# A helical minibinder against a VapC family toxin

The target was a VapC family toxin from a type II toxin-antitoxin system of Chromatiaceae. Its site was largely helical, mixing aromatic and aliphatic side chains with several arginines.

Target sequence: MFVLDTDVLSLYLRGDRRLLLRLRAMPTAQPTTTIVTVQEMLQGRLAQVRRARTGHDRVSAYAWLQRTVEVLSGLLILPFDDAAEAEFSALSAGHLRLGSQDGKIAAIALSRRAILVSRNLQHFQSIPALRVQDWTVDEPLA

Starting binder, 66 residues: QSYDLEEIVGVVLAFLHLAAIKLDKPYKDLKDIYEKEIEKYKSIFGLTEEEAEEIKKEVDEFIKEN

Co-folded model of the target and the binder:
Amino acid sequence: MFVLDTDVLSLYLRGDRRLLLRLRAMPTAQPTTTIVTVQEMLQGRLAQVRRARTGHDRVSAYAWLQRTVEVLSGLLILPFDDAAEAEFSALSAGHLRLGSQDGKIAAIALSRRAILVSRNLQHFQSIPALRVQDWTVDEPLA
Amino acid sequence: QSYDLEEIVGVVLAFLHLAAIKLDKPYKDLKDIYEKEIEKYKSIFGLTEEEAEEIKKEVDEFIKEN
């Protein structure tokens, strides 16, 4: 199971061609993300609504919010459940510089034995059991 | 403008990808679906005909490669 983090999901929503092709080629092509990533995406859209100063900007901001909700509803969204909370508590006890949102995303991925797809390999590589891949680069096998 | 045409192309492509999964069809068989989606965005974002054609061109190019 592959789980997209916030930055990778943002690229997916912007139509990154390599990401779309890679997801299409997989046996289970449905994109998967976490509820924490959904929270972050919606926070960004709500900030755009708050910053809108003209009628045109408000119409556009709400249109983007509506389309974001529609696209997110087509994804598989993993919950922050009791298993994720147990992983998050264990990570918090052992790791110093992991932000709380990144820690929750990692905890969900760990609870599901998923591979986290991220562009922030440095943020996650310090977590021994977490597998992380960057799908925005041509990585050789090794 | 609070929109970027490239971002709109991206949302159309993401929607196309989800539709292809749901219907178990190649992108080339979904032309009616993505053209309808572009017409929605033309109305919602107030796009010009030229902007809508640019989005259609970008989507059509992606489909030719896949």

All structures and binding effects described here were model predictions, and experiments might show otherwise.

The binder had three helices. The first lay across target Tyr12, Leu13, Leu20, Pro31 and Trp64, the second faced target Arg24, Ala63, Trp64 and Arg67, and the third reached target Arg17 and Leu21. Each trial made one or two swaps in the best binder so far, called the parent.

## The first helix and the charges near target Arg67

Trial 1 combined p.His17Asn in the first helix with p.Lys40Glu in the second, and it outperformed the starting design in silico. Like histidine, binder Asn17 hydrogen-bonded to target Tyr12. It gave up packing on target Arg24 and Pro31 but added a hydrogen bond to the backbone of target Leu20. Binder Glu40 replaced a like-charge encounter with target Arg67 by a salt bridge. Either change could have helped, and both were carried forward.

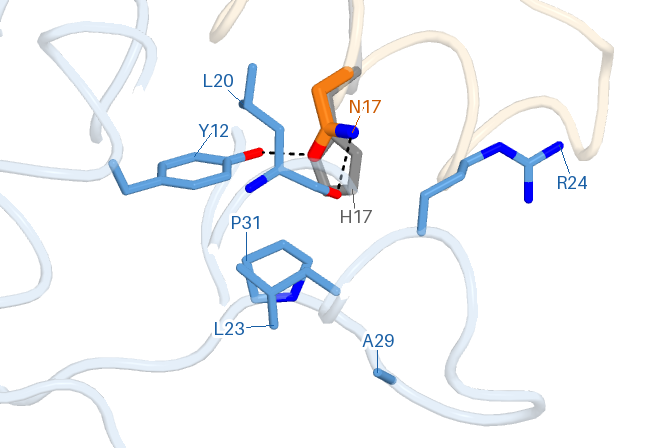
The p.His17Asn swap, with the old side chain gray, the new one orange, and target residues including Tyr12, Leu20 and Arg24 blue. Only one of the repeated predictions is pictured each time, with dashes for its possible hydrogen bonds; some don't hold up in repeat predictions, and the text doesn't count them.

Trial 2 paired p.Ile21Asp with p.Glu40Lys and scored below the parent. Binder Ile21, in the first helix, had rested on target Leu23, Arg24 and Pro31, whereas aspartate only grazed that area, probably a poor setting for a short, charged group. The restored lysine bridged to target Glu70 in place of Arg67. Both swaps were discarded.

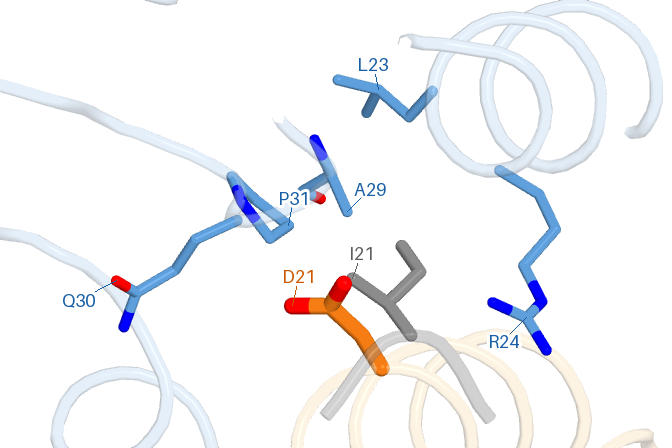
The p.Ile21Asp swap beside target Leu23, Arg24, Gln30 and Pro31.

## The second helix along target Ala63 and Trp64

In trial 3, p.Ile44Val and p.Asn66Val together had a negative predicted effect. Binder Val44 still met target Ala63, and the C-terminal Val66 still met target Leu21. Elsewhere, binder Ile21 lost contact with target Leu23 and Arg24, and binder Phe45 with target Ser60. A small shift in the fit may have been responsible, as the swapped residues' own contacts explained little. The parent stood.

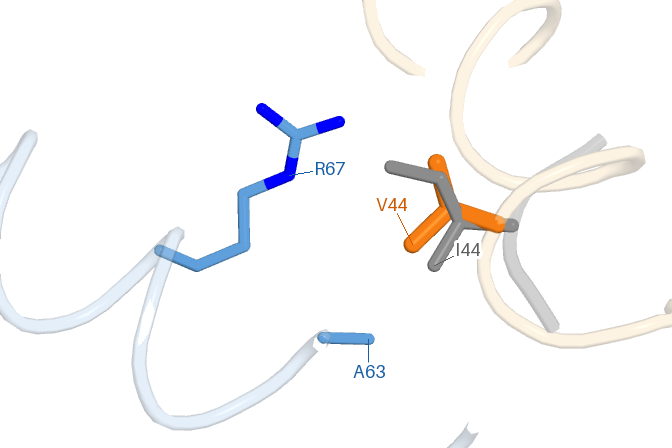
The p.Ile44Val swap near target Ala63 and Arg67.

Trial 4 introduced p.Glu40Gln and p.Phe45Val, which scored about level with the parent and were not kept. Neutral glutamine gave up the salt bridge to target Arg67, and valine held no steady contact where the phenyl ring had covered target Ser60 and Trp64. Neither interaction therefore seemed indispensable in this background.

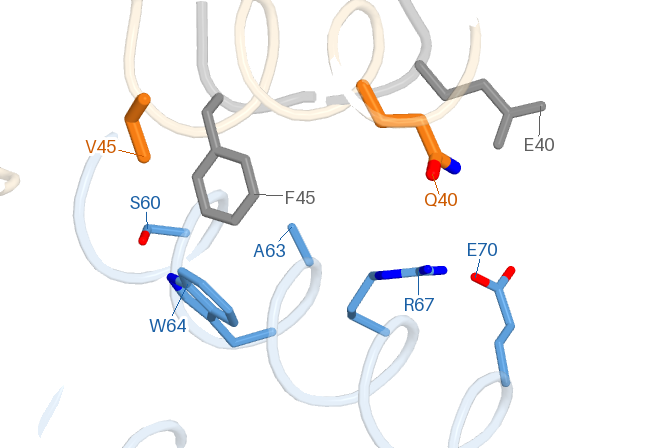
The p.Phe45Val and p.Glu40Gln swaps with target Ser60, Trp64, Arg67 and Glu70.

The swaps of trial 5, p.Tyr27Ile and p.Phe45Leu, were predicted to destabilize the complex severely. The variant could not be placed reliably on the target, so its contacts were unknown. In the parent, which was retained, binder Tyr27 lay against target Arg24, an arrangement that suits an aromatic ring. Since valine had been tolerated at position 45, suspicion fell more on the loss of tyrosine, though this was not tested alone.

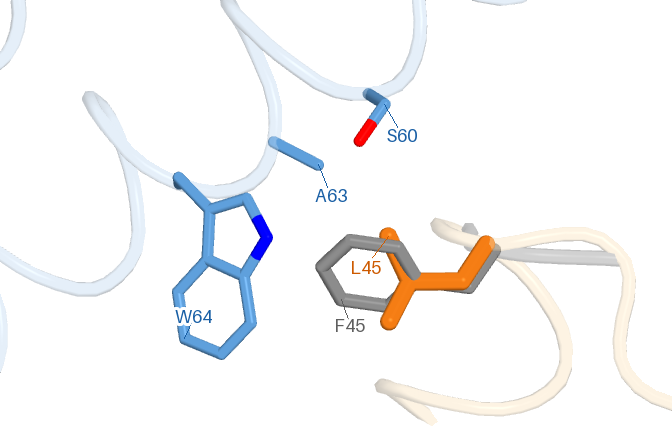
The p.Phe45Leu swap laid onto the parent's pose, near target Ser60, Ala63 and Trp64.

Trial 6, with p.Leu13Ile and p.Ile44Val, underperformed badly in silico and was set aside. No dependable binding mode emerged. Binder Leu13 had packed against target Leu20, and Ile44 against target Ala63. Isoleucine branches closer to the backbone than leucine and may have fitted the first helix poorly, but Val44 had already appeared in a lower-scoring variant and could have shared the blame.

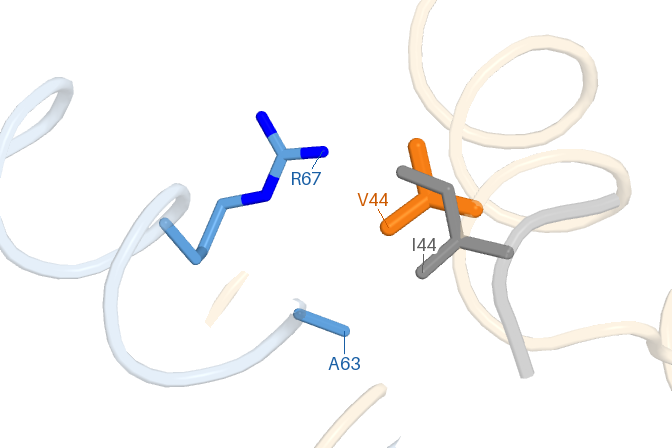
The p.Ile44Val swap facing target Ala63 and Arg67.

## The surface around target Tyr12

Trial 7 brought together p.Asn17Val and p.Asp24Tyr, and the predicted effect was strongly negative. The model found no convincing placement. Valine could not supply the side-chain hydrogen bonds that binder Asn17 had made to target Tyr12 and the Leu20 backbone. Binder Asp24, in a loop, had only brushed target Arg24, but a bulky tyrosine there might also have interfered. Neither swap was adopted.

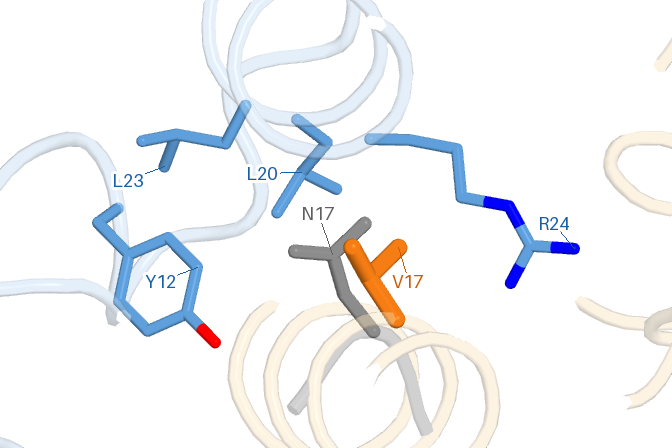
The p.Asn17Val swap among target Tyr12, Leu20, Leu23 and Arg24.

With p.Leu18Ile and p.Ile44Thr, trial 8 scored above the parent. In the first helix, binder Ile18 kept leucine's contacts with target Tyr12, Pro31 and Leu75 while exchanging Val71 for Gly74. Binder Thr44 leaned on target Arg67 instead of Ala63. Isoleucine may have matched the nonpolar patch better, or threonine may have suited the more polar surroundings of the arginine. The pair became part of the parent, although some packing on target Leu20 and Leu21 was lost.

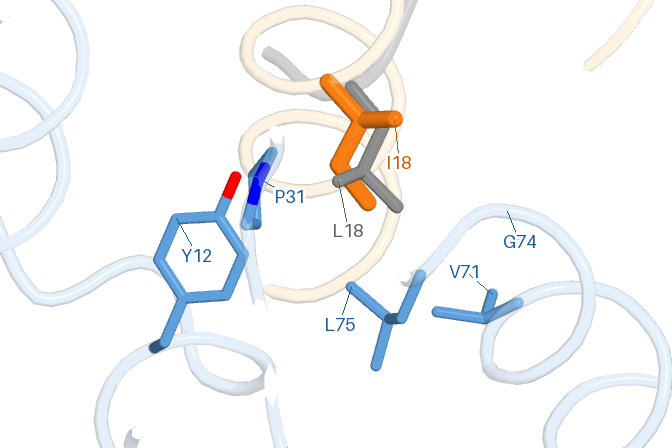
The p.Leu18Ile swap with target Tyr12, Pro31, Val71, Gly74 and Leu75.

Trial 9 tested p.Asn17Phe with p.Glu37Arg and fell far below the parent, which remained in place. The complex had no trustworthy geometry. Phenylalanine removed the polar group facing target Tyr12 and Leu20, while arginine put a positive charge where binder Glu37, in the second helix, had paired with target Arg67. Lost hydrogen bonds, crowding and repulsion were all plausible causes.

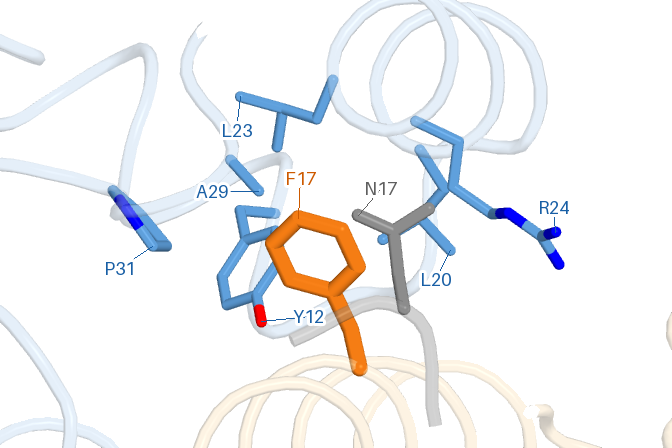
The p.Asn17Phe swap near target Tyr12, Leu20, Arg24 and Pro31.

## The flank of target Arg67 and the binder's C terminus

The lone swap of trial 10, p.Tyr41Phe, was predicted to stabilize the complex and was carried forward. In the second helix, tyrosine had packed on target Arg67, whereas phenylalanine reached both Arg67 and Trp64. Binder Phe15 also gained contact with target Arg67 and Glu70, and binder Leu13 recovered target Leu20. Removing the hydroxyl probably let the ring settle between the indole and the arginine's hydrocarbon stem.

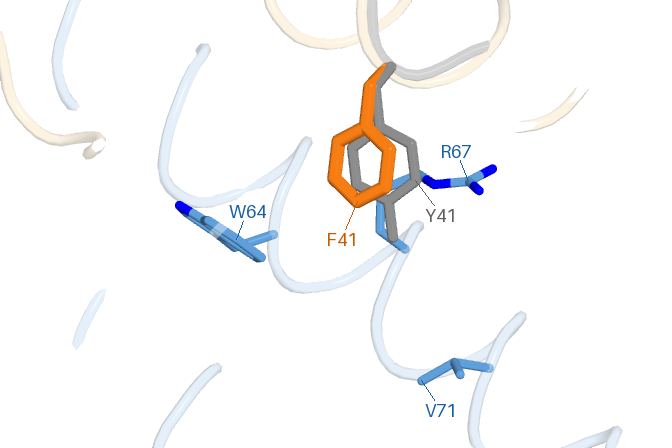
The p.Tyr41Phe swap beside target Trp64, Arg67 and Val71.

Trial 11 made p.Ile63Val and p.Asn66Gln, and the variant outperformed the parent in silico. Binder position 63, in the third helix, had no persistent target contact before or after, and the terminal glutamine lost asparagine's faint touch on target Leu21. Binder Thr44 gained packing on target Ala63, but the contacts offered no clear explanation. Both swaps were kept.

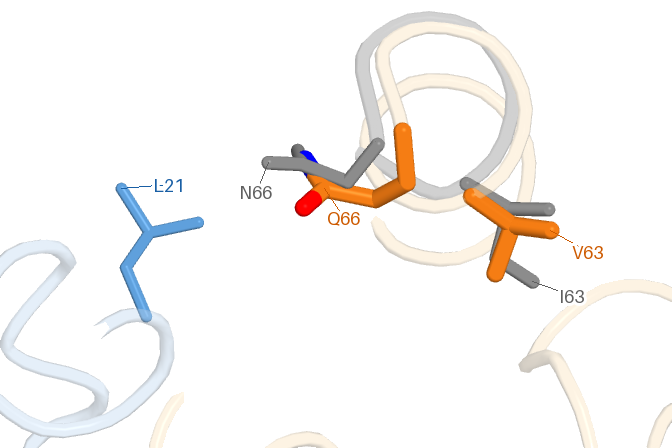
The p.Asn66Gln and p.Ile63Val swaps, shown with target Leu21.

For p.Glu37Asp, the only swap in trial 12, the predicted effect was sharply negative. Aspartate preserved the salt bridge with target Arg67, yet binder Ser2 lost its hydrogen bonds to target Ser60, and binder Val11 parted from target Val71, while a few other contacts formed. The shorter side chain may have held the bridge only by shifting the binder. Charge alone was evidently insufficient, and glutamate stayed.

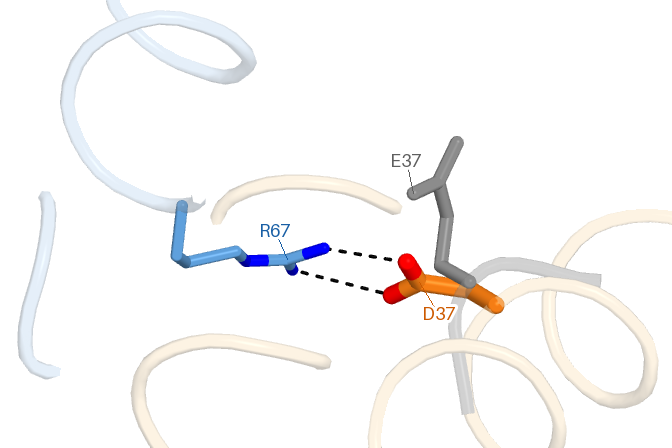
The p.Glu37Asp swap opposite target Arg67.

Trial 13 combined p.Tyr27Asn with p.Phe45Asp and scored far below the parent, so both were dropped. The variant's placement was too uncertain to interpret. It lacked both the ring against target Arg24 and the ring against target Ala63 and Trp64. A carboxylate at that nonpolar surface was probably costly, though replacing binder Tyr27 had again coincided with a steep decline.

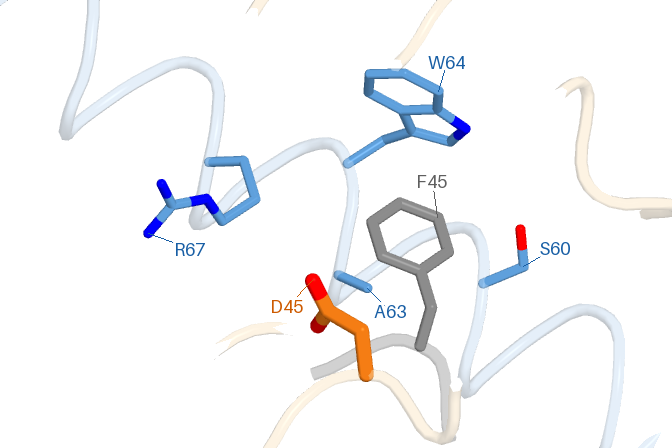
The p.Phe45Asp swap laid onto the parent's pose, with target Ser60, Ala63, Trp64 and Arg67.

## The first helix, the N terminus and their partners

In trial 14, p.Phe15His and p.Ala20Thr, both in the first helix, underperformed by a wide margin in silico. Binder Phe15 had spanned target Arg67, Glu70 and Val71, but the smaller, more polar histidine merely skimmed Arg67. Binder Val11 also lost target Val71. Threonine kept alanine's contact with target Arg24, so the contacts pointed toward position 15 without isolating it. The parent was unchanged.

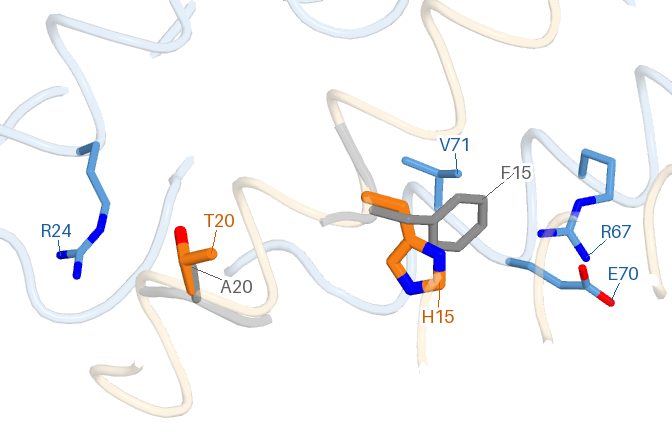
The p.Phe15His and p.Ala20Thr swaps with target Arg24, Arg67, Glu70 and Val71.

Trial 15 joined p.Ser2Glu to p.Asn17Ala, a pair predicted to destabilize the complex greatly. No credible arrangement was obtained, and neither swap was retained. Binder Ser2, in the N-terminal loop, had hydrogen-bonded to target Ser60, and glutamate might have been unwelcome near target Asp57. Alanine, like valine and phenylalanine before it, could not reproduce the hydrogen bonds of binder Asn17, and its small size suggested that crowding was not the common cause.

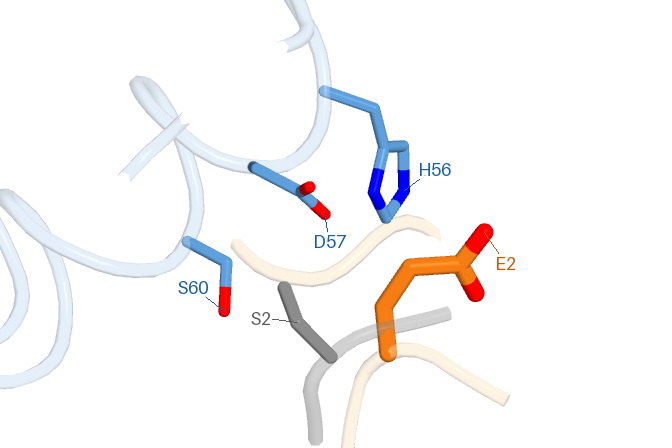
The p.Ser2Glu swap near target His56, Asp57 and Ser60.

Trial 16 made the single swap p.Glu37Leu, which scored far below the parent and was discarded. Leucine lost the salt bridge and found no lasting target partner. Binder Glu40 and Thr44 formed hydrogen bonds to target Arg67, apparently without compensating. As with aspartate, binder Ser2 let go of target Ser60 and binder Val11 of target Val71, suggesting that glutamate helped position the whole binder.

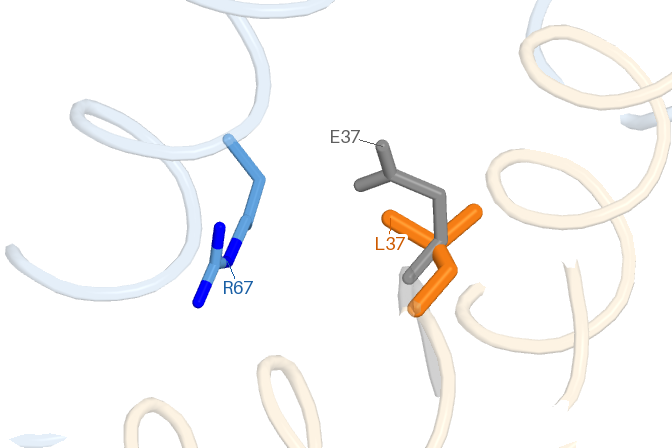
The p.Glu37Leu swap facing target Arg67.

## The interface as a whole

The best design came from trial 11. It carried p.His17Asn, p.Leu18Ile, p.Lys40Glu, p.Tyr41Phe, p.Ile44Thr, p.Ile63Val and p.Asn66Gln, scored far above the starting design, and had a confidently predicted interface.

Final binder: QSYDLEEIVGVVLAFLNIAAIKLDKPYKDLKDIYEKEIEEFKSTFGLTEEEAEEIKKEVDEFVKEQ

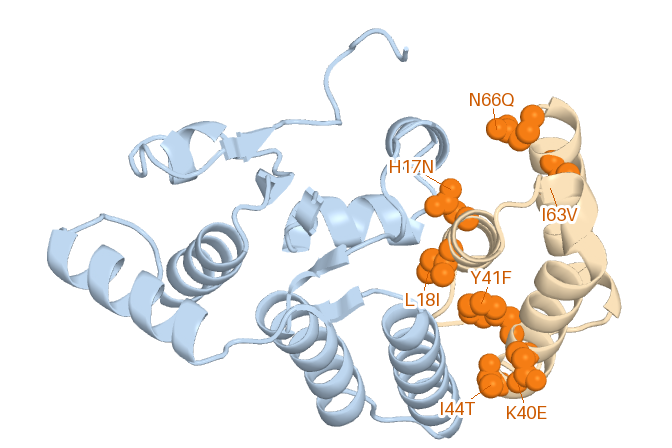
The final complex, with the target pale blue, the binder pale orange, and side chains that differ from the start as orange spheres.

The predictions favored a broad nonpolar face held by a few well-placed polar groups. The clearest preferences, from single swaps, were binder Glu37, with both the charge and the reach for target Arg67, and Phe41 rather than tyrosine against target Trp64 and Arg67.

Paired swaps gave more tentative support to a compact hydrogen-bonding residue, Asn17, at target Tyr12 and the Leu20 backbone. They also favored aromatic rings at binder positions 15 and 27, against target Val71 and Arg24 respectively, and aliphatic side chains at 13, 18 and 21 over target Leu20, Leu75 and Pro31. Binder Ser2 met target Ser60 in the best design, while positions 40 and 45 showed some latitude.

On this evidence, the changes to avoid were shortening, neutralizing or reversing the acid at binder position 37 and, less certainly, making 17 nonpolar, removing the ring at 27, or placing polar or charged groups on the packing surfaces at 15, 21 and 45.